User: The target is the ribonuclease VapC from Actinomycetes.

Target sequence: MVTYYYLDSSVAVRIVLGHSSSAAQWFDSTTGRDDDRVVSSRILRTEITRVLRRESLPVTVRDQVLDYVDTIPLDHAVLQEAEAIIPHIRTLDAIHLASALRSGLEDLAVVTHDTTMKSVAAAIGFRITDPVG

Starting minibinder: GKEELYERFEAIFDIPREEFEAFYAEELPGRFDPDEPVTIEQLPAAIDAYAEWLEELAAREEAAQ

The two are predicted to dock like this:
Amino acid sequence: MVTYYYLDSSVAVRIVLGHSSSAAQWFDSTTGRDDDRVVSSRILRTEITRVLRRESLPVTVRDQVLDYVDTIPLDHAVLQEAEAIIPHIRTLDAIHLASALRSGLEDLAVVTHDTTMKSVAAAIGFRITDPVG
Amino acid sequence: GKEELYERFEAIFDIPREEFEAFYAEELPGRFDPDEPVTIEQLPAAIDAYAEWLEELAAREEAAQ
């Protein structure tokens, strides 16, 4: 019925900065359908804001993505699980995977362009989509 | 404490020490005791405060122009 897409920073940042037209087209198409929902961690807001400030772009540019993304709460349980996942991935990637796992969403694909995230998410059992290519 | 919080923020965001110090001084006095352990329950609120602080900085920079 509803398909969920967990958007990680590798894709979201490329959309915001205009670095991937295919990811932007995927995002526009997906968020325009009632059958699809894009979700992510609350931490994505911080990640995008840091990137926009580094690039000297207005923080309001983030609304192009964040206004269309449903937020999974970031709480202590997510952070504890992220710490447990880590054999060799970045803390931020672990937070995203933990958020996806704790969401309880059954029809969920992880949307990422990061090869390490693809590998770890697939090993956990997630479907993977890479709209960047 | 403050040093523990910095270690967590550095691991998550790769934040420069100077930026963390400014954030801490502006947003976190009274929210965290610098001499007490930071609990895992407090960390999400600190992360949200950091996002808000970055937004406030951006607004100040726009107003100064």

Reply: All structures and binding effects here are model predictions, so experiments could show something different.

User: The first step edits the binder's Ile15 to Gly and Ala51 to Val. Loop residue Ile15 grazes the target's Arg50, and Ala51, in helix 3, grazes its Arg45 and Thr46. What happens?

Reply: The pair is predicted to be strongly deleterious, and the model cannot place the binder with confidence. Glycine may loosen the loop, or branched valine may sit poorly in the helix. The starting design remains the incumbent, the best so far.

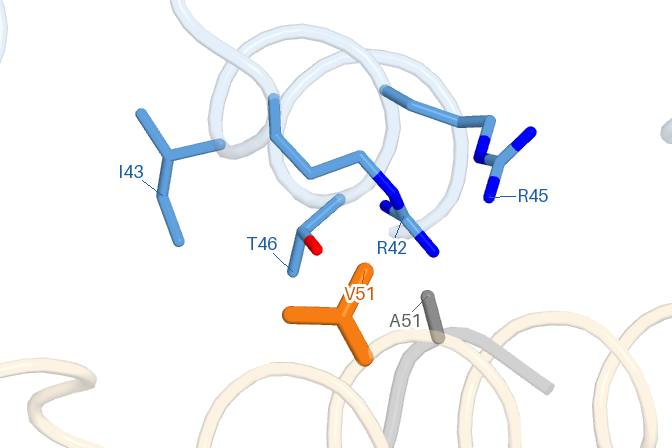
Ala51 to Val by the target's Arg42, Ile43, Arg45 and Thr46, with the old side chain gray, the new one orange and target residues blue. Here and below, any dashes link polar atoms that lie close in one sampled model; only those that persist from model to model count as bonds in the text.

User: What about Ala58 to Arg? This helix 3 alanine rests against the target's Val59.

Reply: That edit is predicted to be highly deleterious, with no reliable binding position. A long, positive side chain probably suits neither the valine nor the target's nearby Arg53. Ala58 stays.

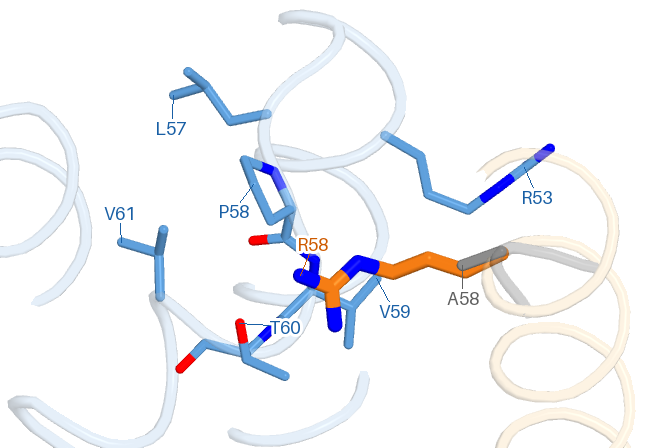
Ala58 to Arg, overlaid on the earlier pose, near the target's Arg53 and Val59.

User: Next come Pro44 to Glu and Glu61 to Gln, both in helix 3. Pro44 lies against the target's Leu74, Asp75 and Leu79, while Glu61 forms a salt bridge with its Arg53.

Reply: Together they are predicted to be very deleterious, and both are dropped. The pose becomes uncertain. An acid beside the target's Asp75 and a lost charge pair are both plausible causes.

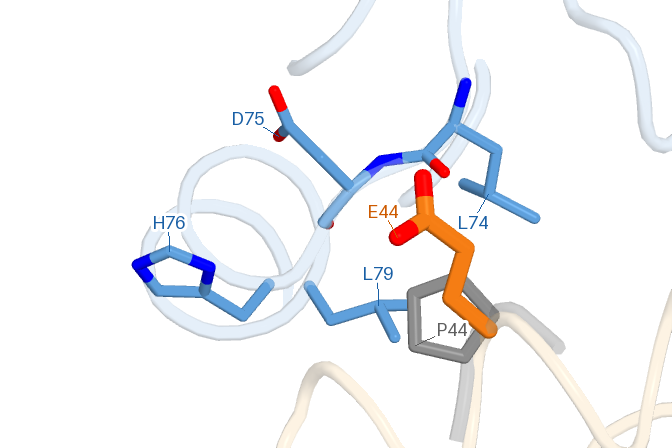
Pro44 to Glu, overlaid on the earlier pose, by the target's Leu74, Asp75, His76 and Leu79.

User: And Phe13 to Gly with Glu61 to Arg? Phe13, in helix 1, contacts the target's Ile43, Thr46 and Arg50, and its backbone hydrogen bonds to that arginine. Glu61 pairs with the target's Arg53.

Reply: A strongly deleterious effect is predicted, so the incumbent holds. No dependable complex emerges. One edit removes a large hydrophobic ring and the other sets like charges face to face, so either could be responsible.

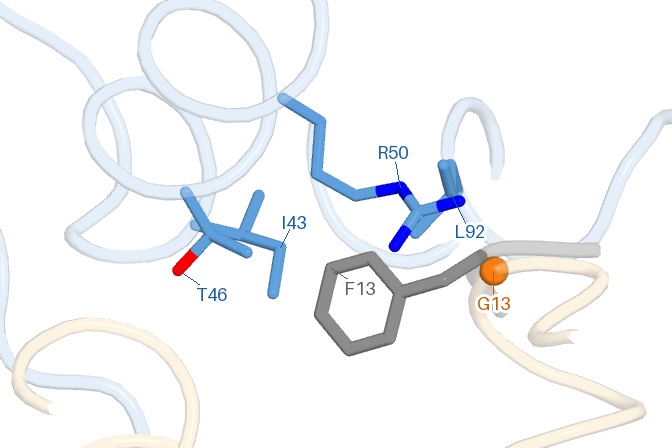
Phe13 to Gly beside the target's Ile43, Thr46, Arg50 and Leu92.

User: How does Tyr50 to Lys fare? The binder's tyrosine, in helix 3, leans on the target's Thr46 and Arg50 and hydrogen bonds to the latter.

Reply: It is predicted to be severely deleterious and is set aside. The binder's placement is unresolved. An aromatic ring can lie along an arginine, whereas lysine would probably be repelled.

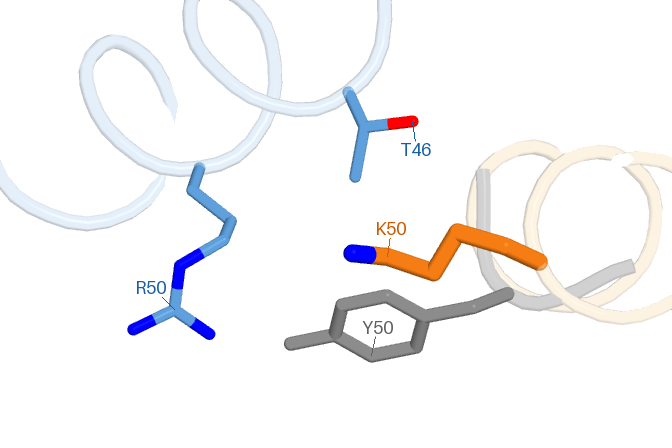
Tyr50 to Lys, overlaid on the earlier pose, with the target's Thr46 and Arg50.

User: Suppose Phe13 to Tyr is made alone, at the ring touching the target's Ile43, Thr46 and Arg50.

Reply: This is predicted to be strongly deleterious, and Phe13 stays. One added hydroxyl costs the model its confidence in the pose. The site may be too snug or too nonpolar for it, near the target's Ile43 and Leu92.

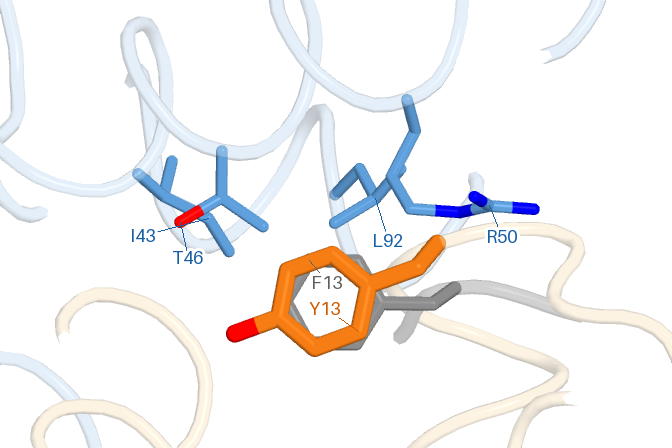
Phe13 to Tyr among the target's Ile43, Thr46, Arg50 and Leu92.

User: What of Leu43 to Asn? In the binder's helix 3, this leucine meets the target's Leu79.

Reply: The edit is predicted to be highly deleterious, leaving no trustworthy pose. Asparagine is shorter, polar and less inclined to form helices, so it likely replaces a leucine-to-leucine contact poorly. The incumbent stands.

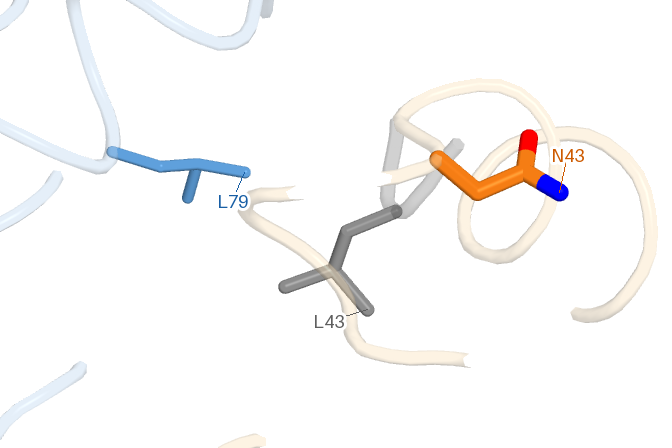
Leu43 to Asn, overlaid on the earlier pose, opposite the target's Leu79.

User: Now Glu55 to Gln. This helix 3 glutamate bridges the target's Arg45 and Arg62 and also lies against Arg62.

Reply: Glutamine is predicted to be deleterious, though less so than the earlier edits, and is not kept. The docking is again uncertain. Since the shape hardly changes, the missing negative charge is the likely cause.

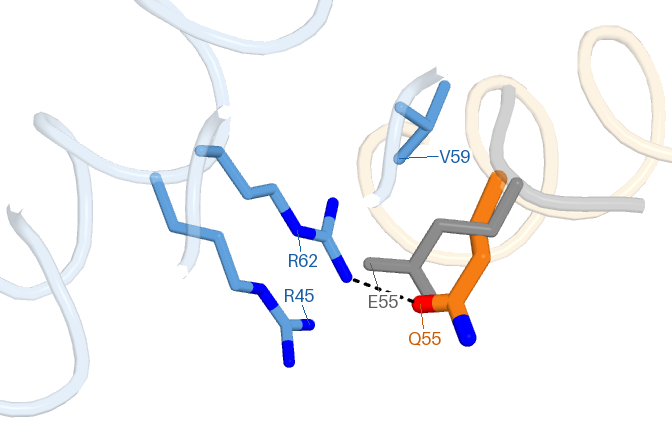
Glu55 to Gln near the target's Arg45, Val59 and Arg62.

User: This step combines Ala51 to Tyr and Glu52 to Asp in helix 3. Ala51 just brushes the target's Arg45 and Thr46, and Glu52 just brushes that same arginine.

Reply: The combination is predicted to be very deleterious, so neither edit carries forward. There is no confident complex to inspect. A rigid ring may crowd the interface, but aspartate's weaker helix preference could also contribute.

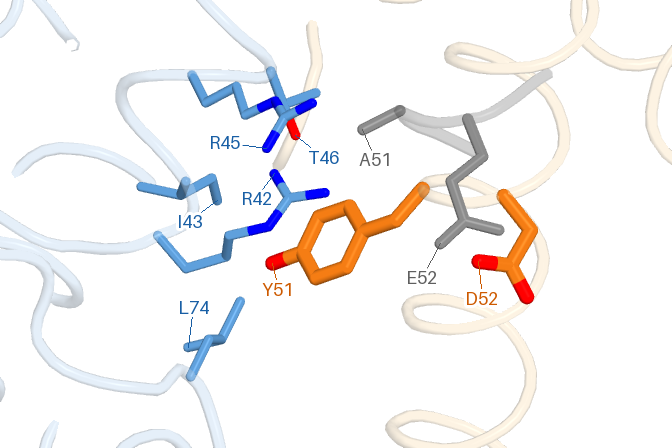
Ala51 to Tyr and Glu52 to Asp by the target's Arg42, Ile43, Arg45, Thr46 and Leu74.

User: What does Glu61 to Ala do alone, given the glutamate's salt bridge to the target's Arg53?

Reply: It is predicted to be deleterious, and Glu61 remains. The pose is unreliable. Alanine suits helices well, which points to the lost charge pair. The earlier steps that changed this position lost that charge too, though their larger setbacks involve second edits.

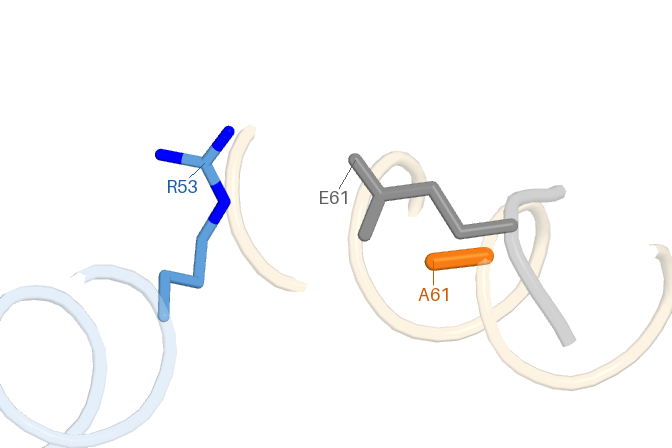
Glu61 to Ala facing the target's Arg53.

User: And Glu19 to Met? From helix 2, Glu19 makes a salt bridge to the target's Arg50.

Reply: Here the edit is predicted to be strongly deleterious, with no settled binding mode. Methionine has similar reach but presumably cannot make up for the charge. The starting design is still the incumbent.

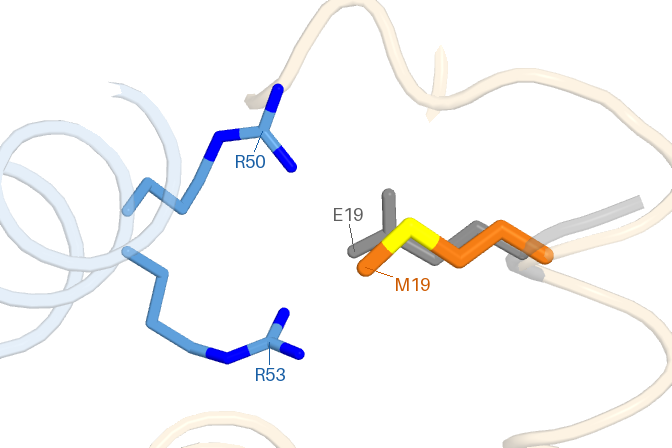
Glu19 to Met, overlaid on the earlier pose, near the target's Arg50 and Arg53.

User: Next is Asp48 to Glu, where the helix 3 aspartate pairs with the target's Arg42.

Reply: This edit is predicted to be strongly beneficial and gives a new incumbent. Glu48 bridges both Arg42 and Arg45 on the target. Elsewhere, the binder's Ala58 gains contact with the target's Arg53, while its Leu54 leaves the target's Thr49. The extra methylene probably lets the charge reach both arginines, and glutamate also favors helices more than aspartate does.

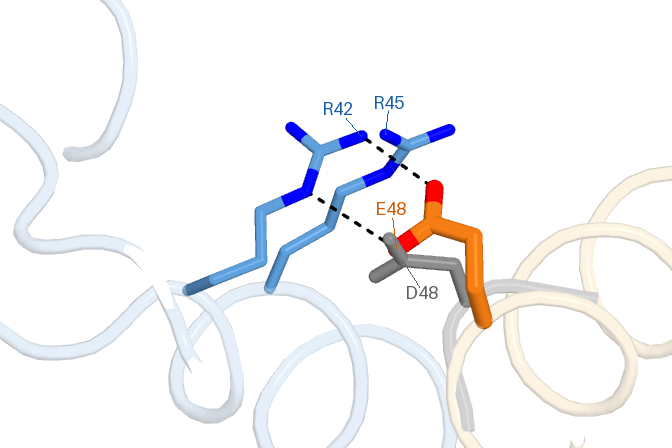
Asp48 to Glu with the target's Arg42 and Arg45.

User: With Glu48 in place, what about Glu55 to Met, at the acid that pairs with the target's Arg45 and Arg62?

Reply: That is predicted to be highly deleterious, so the incumbent keeps Glu55. The model finds no convincing pose. As with glutamine, the likely trouble is a neutral side chain between two positive ones.

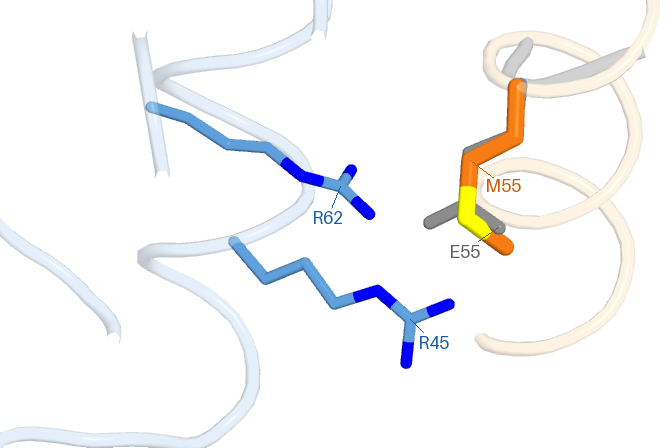
Glu55 to Met, overlaid on the earlier pose, by the target's Arg45 and Arg62.

User: How about Ala51 to Met? In the incumbent, the alanine sits against the target's Thr46.

Reply: Methionine is predicted to be beneficial, and the incumbent now carries it alongside Glu48. Met51 contacts the target's Arg42, Ile43 and Thr46. Its flexible, unbranched chain may fill space that valine and tyrosine fit poorly, although those two were never tried alone.

Other contacts shift. The binder's Glu19 regains its bridge to the target's Arg50, Glu55 settles against the target's Arg45, and Ile47 trades the target's Leu74 for Leu79. Meanwhile, the binder's Glu41 parts from the target's His76, and Glu48 loses its bridge to Arg45.

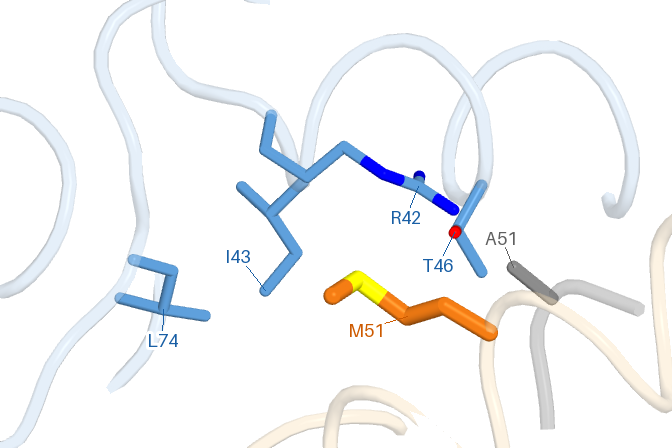
Ala51 to Met among the target's Arg42, Ile43, Thr46 and Leu74.

User: Then come Glu19 to Asp and Ala58 to Leu. Glu19 currently bridges the target's Arg50 and Arg53, and Ala58 lightly touches its Thr49, Arg53 and Val59.

Reply: The pair is predicted to be strongly deleterious and is discarded. Leu58 packs against all three target residues, but Asp19 holds no stable contact. The binder's Leu54 and Leu57 also come off the target's Arg53, and its Ile40 comes off the target's His76. Aspartate may be too short, or leucine may prop the helix away; this step cannot separate the two.

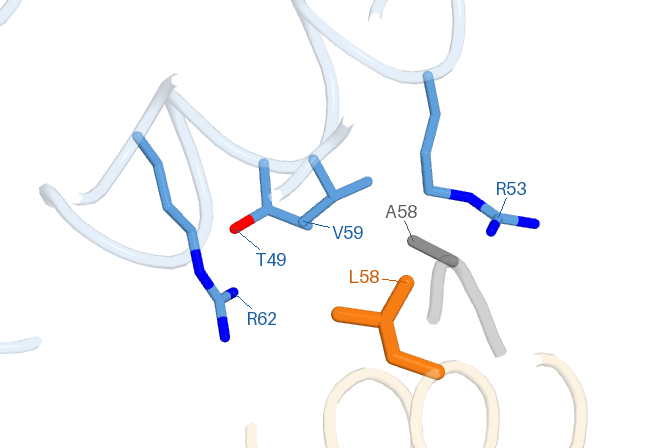
Ala58 to Leu by the target's Thr49, Arg53, Val59 and Arg62.

User: What about Pro44 to Val with Glu55 to Asp? Pro44 now touches the target's Asp75, His76 and Leu79. Glu55 bridges the target's Arg42, lies against its Arg45 and Thr49, and hydrogen bonds to the side chain and backbone of its Thr46.

Reply: These edits are predicted to be beneficial together, and both join the incumbent. Val44 keeps proline's three partners, while Asp55 bridges the target's Arg42, Arg45 and Arg62 and still lies against Arg45. The binder's Ile40 gains the target's Gln80 and its Tyr50 gains the target's Thr46, though its Ile47 loses Leu79. The shorter acid may sit better among the arginines, and valine may steady the helix by restoring a backbone hydrogen bond donor. Neither can be credited alone.

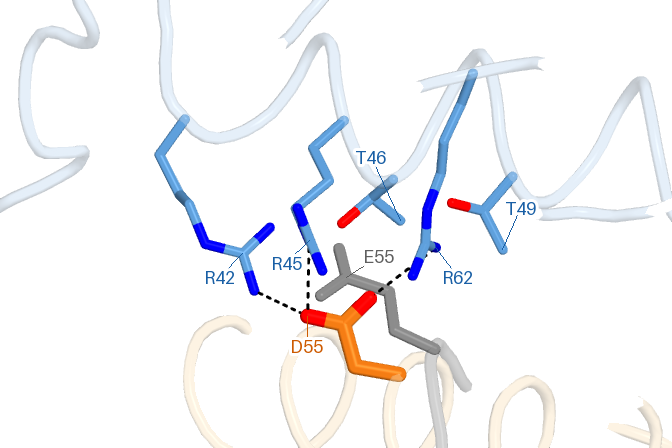
Glu55 to Asp among the target's Arg42, Arg45, Thr46, Thr49 and Arg62.

User: Which design is best overall?

Reply: The one combining Pro44 to Val, Asp48 to Glu, Ala51 to Met and Glu55 to Asp. It is predicted to be far better than the start, with a confidently modelled interface.

Final sequence: GKEELYERFEAIFDIPREEFEAFYAEELPGRFDPDEPVTIEQLVAAIEAYMEWLDELAAREEAAQ

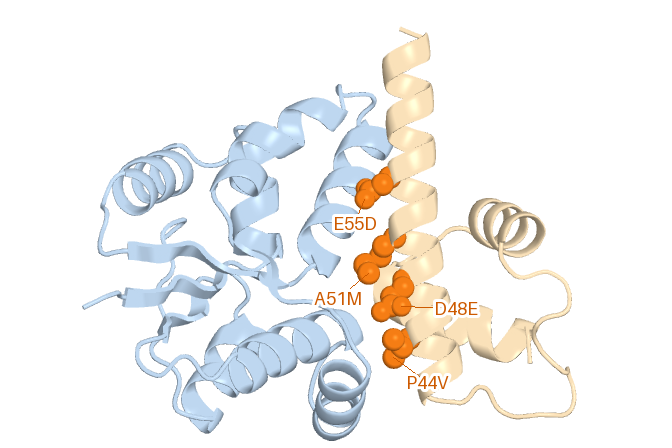
The final complex, with the target pale blue, the binder pale orange and the side chains that differ from the start as orange spheres.

User: What does this target want from a binder?

Reply: The predictions favor acids facing its arginines: the binder's Glu19 for Arg50, Glu61 for Arg53, and Asp55 for Arg42, Arg45 and Arg62. They also favor glutamate over aspartate at binder position 48, although Glu48 has no steady target contact in the final model, so its early salt bridges may not be the whole explanation.

They also favor well-fitted nonpolar and aromatic side chains. The binder's Phe13, Tyr50 and Met51 gather around the target's Thr46, while its Ile40, Leu43 and Val44 cover the patch around the target's His76 and Leu79. A small Ala58 suits the target's Val59. The binder's Arg8 pairs with the target's Glu83, and its Ile12, Leu54 and Leu57 add packing, but these four are untested.

The predictions argue against neutralizing binder positions 19, 55 or 61, placing positive charges at 50 or 58, and adding polar groups at 13 or 43. Shortening Glu19 and enlarging Ala58 to leucine are also suspect, though they were only tried together.